Mutating a nanobody against the N-terminal domain of RimO

The target is the N-terminal MTTase domain of the ribosomal protein uS12 methylthiotransferase RimO from Alkaliphilus oremlandii: MNVGFISLGCSKNLVVTEEIIGLFKSNHFNIVNKKEDAEIIVINTCGFIESAKQEAINTILEMAKLKNNKCKYLIVAGCLVQRYKKELEKAIPEVDLFISISEYKQIWKEIENLLD

The starting binder is a nanobody: QVQLVESGGGSVQAGGSLRLSCAASGYTDNIHYTGWFRQAPGKEREGVAALRRSRGSTYYADSVKGRFTVSLDNAKNTVYLQMNSLKPEDTALYYCAARTNARRDYLSEDYYNYWGQGTQVTVSA

Predicted starting complex, target first:
Amino acid sequence: MNVGFISLGCSKNLVVTEEIIGLFKSNHFNIVNKKEDAEIIVINTCGFIESAKQEAINTILEMAKLKNNKCKYLIVAGCLVQRYKKELEKAIPEVDLFISISEYKQIWKEIENLLD
Amino acid sequence: QVQLVESGGGSVQAGGSLRLSCAASGYTDNIHYTGWFRQAPGKEREGVAALRRSRGSTYYADSVKGRFTVSLDNAKNTVYLQMNSLKPEDTALYYCAARTNARRDYLSEDYYNYWGQGTQVTVSA
Repeated sequence: MNVGFISLGCSKNLVVTEEIIGLFKSNHFNIVNKKEDAEIIVINTCGFIESAKQEAINTILEMAKLKNNKCKYLIVAGCLVQRYKKELEKAIPEVDLFISISEYKQIWKEIENLLD
Repeated sequence: QVQLVESGGGSVQAGGSLRLSCAASGYTDNIHYTGWFRQAPGKEREGVAALRRSRGSTYYADSVKGRFTVSLDNAKNTVYLQMNSLKPEDTALYYCAARTNARRDYLSEDYYNYWGQGTQVTVSA
């Protein structure tokens, strides 16, 4: 299965994104650069300032359009989720899993439950 | 784009059985659940049953548990609703629906993207 990644915001988010990439690789997923080829899309968000929040929401909505094609699972993580999880769940039903920062210890278990 | 076509509706006496079919055409690889919904005159539409396509797991409203069974024929890309021990309260327009959302709320119509036109089921006393 093909997995695409988007890392928004700071270098801390990039480190977390690389850790998640490692989990997918060790479970035999194929990492792809073109999001149109991804069956799974993972977006690691930032929402510290208003412009970062808007960029994150726009990115999520853009990737949500791919759910009409090859994208089977859209996963959104990061500090935007930590802050706005309930609102995002209601507003963007195309996202299959929101992972807050407090849930990172169990992140692979959450992903595994979704995929199963 | 997915298209759904229901068939198998009709009239039956209480205690009887009917089997509804939902044939899917178009791109179905991104469909996680197929569900059955019903709407009786003057009532809100309600979820009846759902099937997760990847695992074959099934989910039922309490009002139909033990009487209704949902199943999938992958070769025909068709989902069935077997309705046994029918009651007058089961009289409704039955809809097939499909969703690309993989969340757990299996019978919430808000998550369903694609809908058929419906097939009428009438159960007489």

The site spans target residues K67 to Y73, a stretch from E89 to F98, and the chain's end, N113 to D116. Numbering runs sequentially along each chain rather than by an antibody scheme. All structures and binding effects here are computed, not measured in a laboratory. Each round mutates the working design, the best binder so far.

Do N101S and Y111L, both in CDR3, reduce predicted affinity for the target? No, affinity seems to increase. Binder N101 hydrogen-bonded to the backbone of target P93, and Y111 rested against that proline. Their smaller replacements only graze the target, so the contacts do not explain the gain. Both mutations enter the working design.

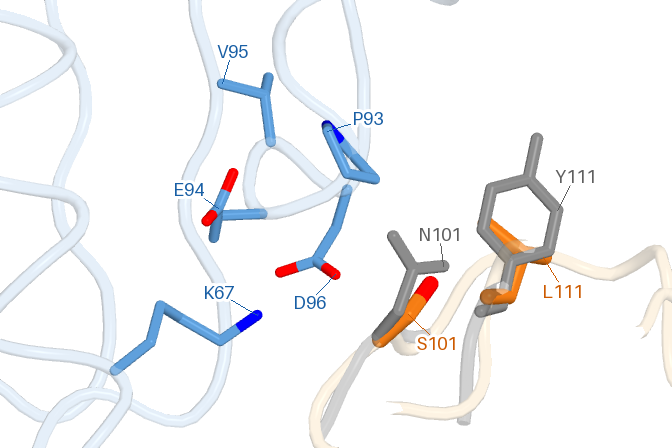
N101S and Y111L near target K67, P93 and D96, with old side chains gray, new ones orange and target residues blue. The close-ups each come from a single predicted structure, whose polar contacts are dashed; some don't hold up in repeat predictions, and the text doesn't count them.

Does the CDR3 variant R103Y/R104L lose predicted affinity? Yes, a great deal, and the model cannot place it reliably. Binder R103 hydrogen-bonded to the backbone of target E89, I92 and V95, while R104 reached the backbone of target N113. Arginine can donate to several carbonyl oxygens at once, which neither replacement can do. The pair is dropped.

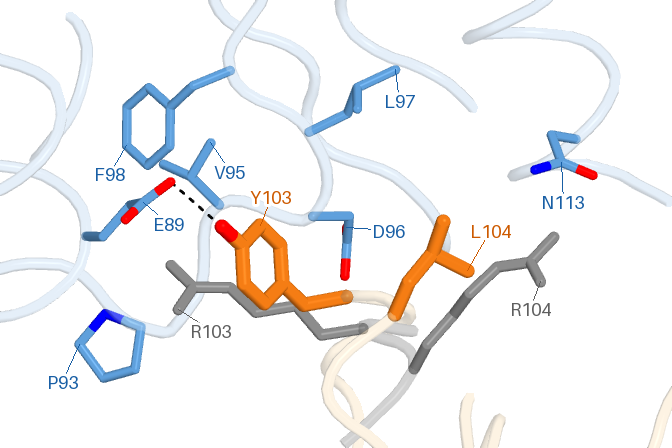
R103Y and R104L with target E89, P93, V95, D96 and N113.

Is the CDR2 variant R52F/R55F expected to lose or gain affinity? It loses heavily and has no trustworthy pose. Both arginines formed salt bridges with target D116, and binder R52 also hydrogen-bonded to target Y73. Uncharged rings probably leave the acidic chain end without a partner, and the arginines stay.

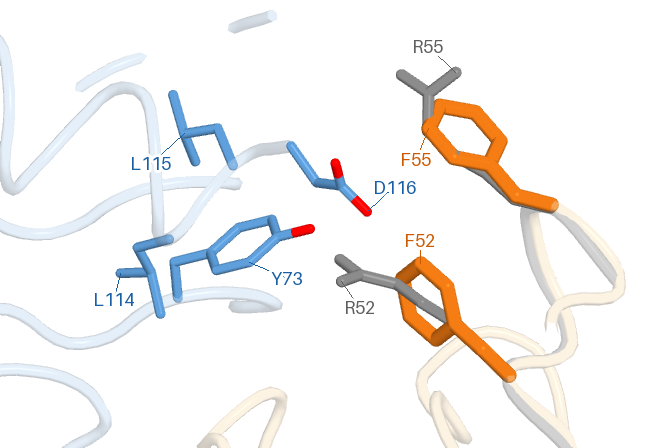
R52F and R55F, laid onto the earlier design's pose, with target Y73, L114 and D116.

Should T100W/R103M, in CDR3, be considered a gain-of-binding variant? No, predicted binding falls sharply and the pose becomes uncertain. Binder T100 bonded to target K67 through its backbone. Methionine keeps much of R103's length without its hydrogen-bond donors, a plausible cause, though bulky tryptophan may contribute. Neither is kept.

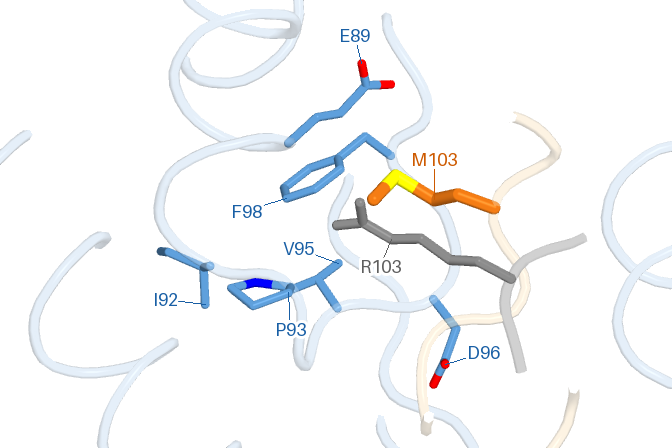
R103M with target E89, I92, P93, V95 and D96.

Do T100L and L107F, in CDR3, reduce modelled affinity? No, it appears to rise. Binder L100 keeps the backbone bond to target K67 and now also lies against that residue, perhaps because leucine suits lysine's hydrocarbon stem. Binder position 107 makes no lasting contact before or after, but its share cannot be separated. Both carry forward.

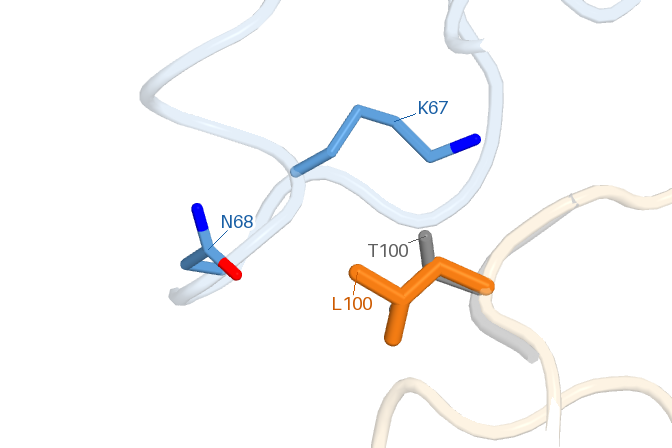
T100L with target K67 and N68.

Does the N30F/A102K variant lose affinity in the model? Yes, severely, with no dependable pose. In CDR1, N30 hydrogen-bonded to the backbone of target K67, which a phenyl ring cannot do. In CDR3, A102 nestled against target Y73 and D96, where lysine may be too long. The working design stands.

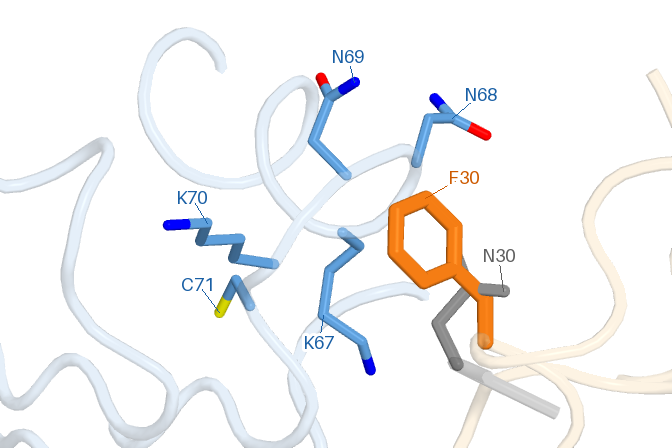
N30F, laid onto the earlier design's pose, with target K67, N68 and N69.

Does the CDR3 variant A102S/R103K lose or gain predicted affinity? It loses a lot. Binder S102 keeps the backbone bond to target D96 and adds another hydrogen bond there, while binder Y114 gains one to target N68. K103, however, gives up arginine's backbone bonds and only skims the loop. This suggests that positive charge alone is insufficient at 103. Both are discarded.

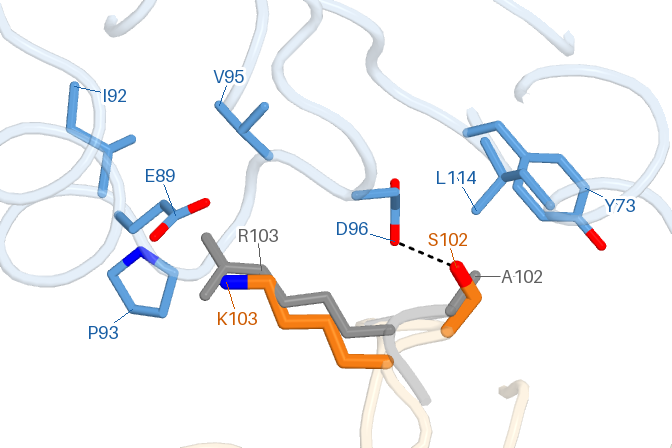
A102S and R103K with target Y73, E89, I92, V95 and D96.

Should Y27D/Y114L count as a gain-of-binding variant? No, it is predicted to lose binding. Y27 in CDR1 leaned on target N69, and Y114 in CDR3 brushed target N68; neither replacement holds a contact. Binder N30 gains a bond to the backbone of target N69, but L100 stops packing against target K67. Lost surface contact may explain the decline, and the tyrosines remain.

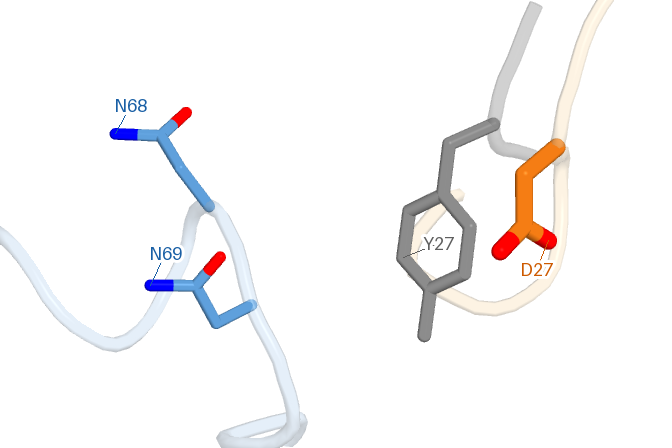
Y27D with target N68 and N69.

Do R52Y and R55E, in CDR2, reduce computed affinity? Yes, it seems to drop steeply, and no reliable pose emerges. Both salt bridges to target D116 are forfeited, and glutamate probably repels that aspartate. Tyrosine is also unlikely to match R52's bonds to target Y73 and L114. Neither is adopted.

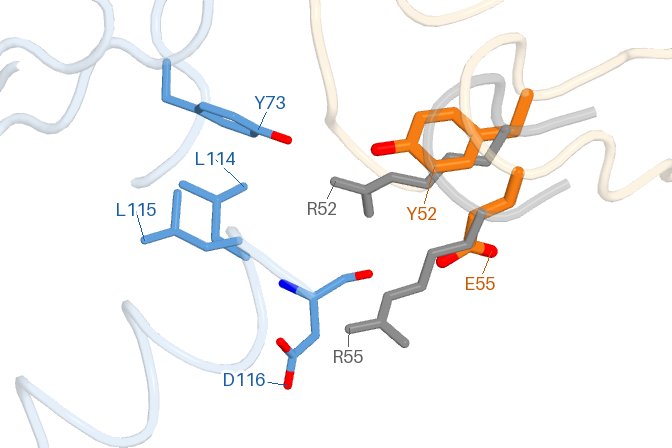
R52Y and R55E with target Y73, L114 and D116.

Does the R55Y/R103Q variant lose predicted affinity? Yes, by a wide margin, and its placement is uncertain. Tyrosine in CDR2 cannot form a salt bridge with target D116. Glutamine in CDR3 is shorter than arginine and has fewer donors for the backbone of target E89, I92 and V95. Either could be responsible, and both are set aside.

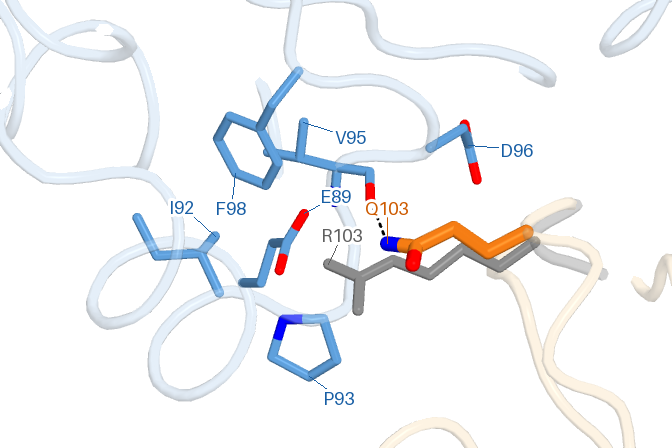
R103Q with target E89, I92, P93 and V95.

Would the CDR3 variant S101N/L111D be expected to lose or gain affinity? It loses substantially, although binder N101 recovers its bond to the backbone of target P93. Binder D111, like leucine, only grazes that proline, and L100 loses its packing against target K67. An acid may be unwelcome near the target's E94 and D96, but that is a guess. The pair is rejected.

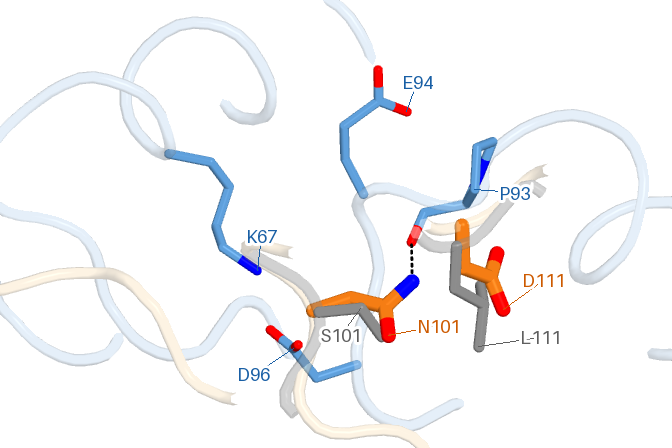
S101N and L111D with target K67, P93, E94 and D96.

Should R99S/D105E, in CDR3, be considered a gain-of-binding variant? Yes, it is predicted to gain binding. Neither position holds a target contact before or after, so the effect is probably indirect, perhaps through loop shape. Binder R52 and R104 gain bonds to the backbone of target D116, and A102 now meets target L114. Meanwhile R52 loses its salt bridge and its bond to target Y73, and L100 its packing against target K67. Both mutations join the working design.

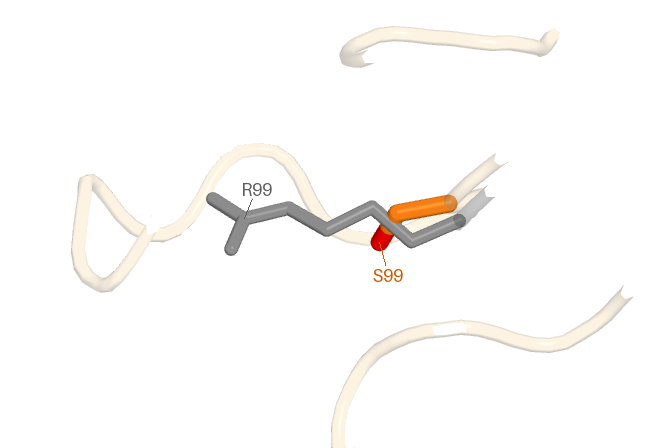
R99S, with no target residue close enough to be drawn.

Do H32Y in CDR1 and R55N in CDR2 reduce predicted affinity? Yes, it seems to fall greatly. Binder Y32 keeps histidine's bond to the backbone of target K72 and its contact with target Y73, but no longer packs against K72. Binder N55 lets go of target D116, and R52 and A102 lose their hold on the chain end. That release likely outweighs a new bond from binder S101 to target P93. Neither is retained.

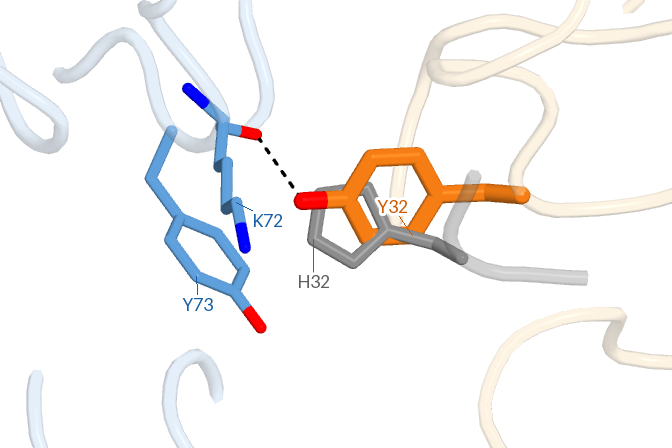
H32Y with target K72 and Y73.

Does the CDR3 variant R103L/L111Y lose modelled affinity? Yes, drastically, leaving no credible pose. Binder L111 only brushed target P93, and the starting design bound in the model with tyrosine there. Suspicion therefore falls on leucine at 103, whose side chain cannot bond to the backbone of target E89, I92 or V95. Both are dropped.

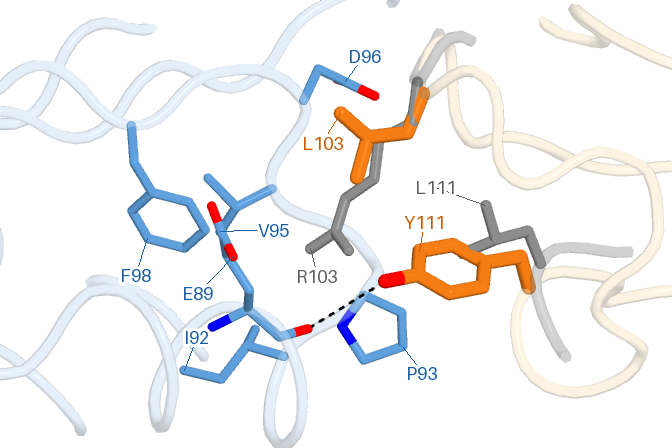
R103L and L111Y with target E89, I92, P93 and V95.

Does the R52P/S101Y variant lose or gain computed affinity? It loses a great deal. In CDR3, Y101 adds packing against target P93 and E94. In CDR2, however, proline cannot make R52's bonds to the backbone of target L114 and D116, and binder R55 loses its salt bridge too. Proline may distort the loop. The working design is unchanged.

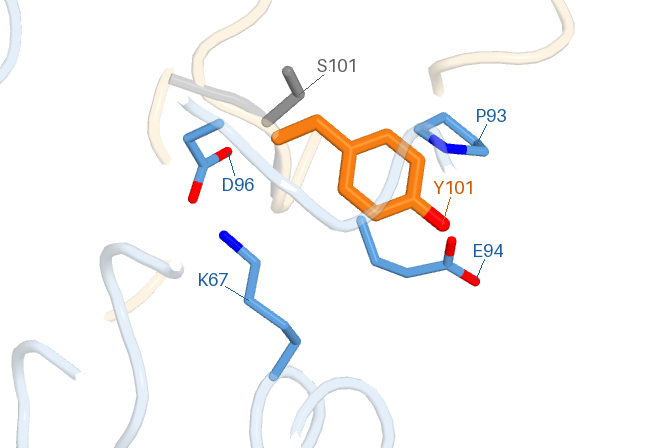
S101Y with target K67, P93, E94 and D96.

Should N30D/L111F be called a gain-of-binding variant? No, predicted binding drops sharply and the pose is unresolved. N30 in CDR1 bonded to the backbone of target K67 and N69, and aspartate lacks its amide donor. Phenylalanine in CDR3 replaces a leucine that only grazed target P93, so N30D is the likelier, though unproven, cause. Neither is kept.

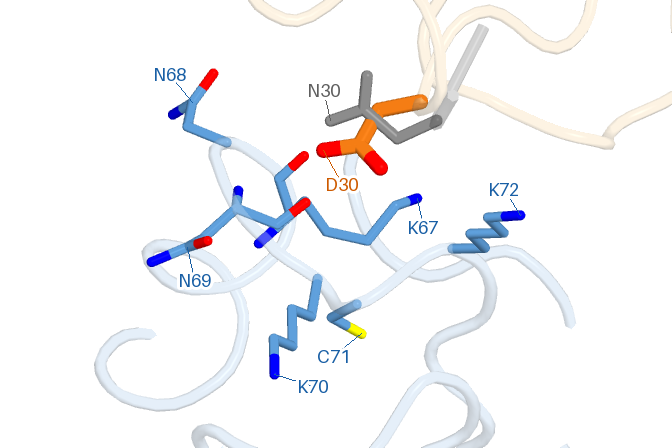
N30D with target K67, N68, N69 and K70.

The best design carries R99S, T100L, N101S, D105E, L107F and Y111L, all in CDR3. It is predicted to bind far better than the start, with a confidently modelled interface: QVQLVESGGGSVQAGGSLRLSCAASGYTDNIHYTGWFRQAPGKEREGVAALRRSRGSTYYADSVKGRFTVSLDNAKNTVYLQMNSLKPEDTALYYCAASLSARREYFSEDLYNYWGQGTQVTVSA

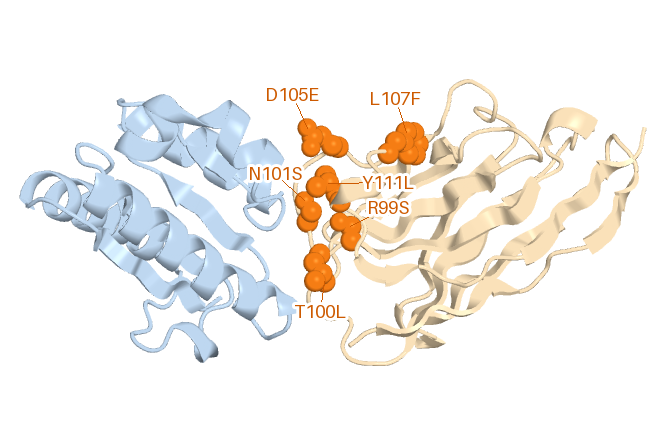
The final complex, with the target pale blue, the binder pale orange and side chains that differ from the start as orange spheres.

The predictions favor a binder that offers hydrogen-bond donors to this target's exposed backbone. They favor arginine at binder 103 for target E89, I92 and V95, and arginines at 52, 55 and 104 for the chain end around target D116. Along target K67 to Y73, they favor tyrosine at binder 27, asparagine at 30 and histidine at 32, with a small alanine at 102 against target Y73, D96 and L114.

Mutations always came in pairs, so these individual preferences are inferences. The predicted gains came from CDR3 positions whose side chains end up making little or no target contact. The changes to avoid are replacing R103, even with lysine, removing the CDR2 arginines, and probably placing acids at binder 27, 30, 55 or 111.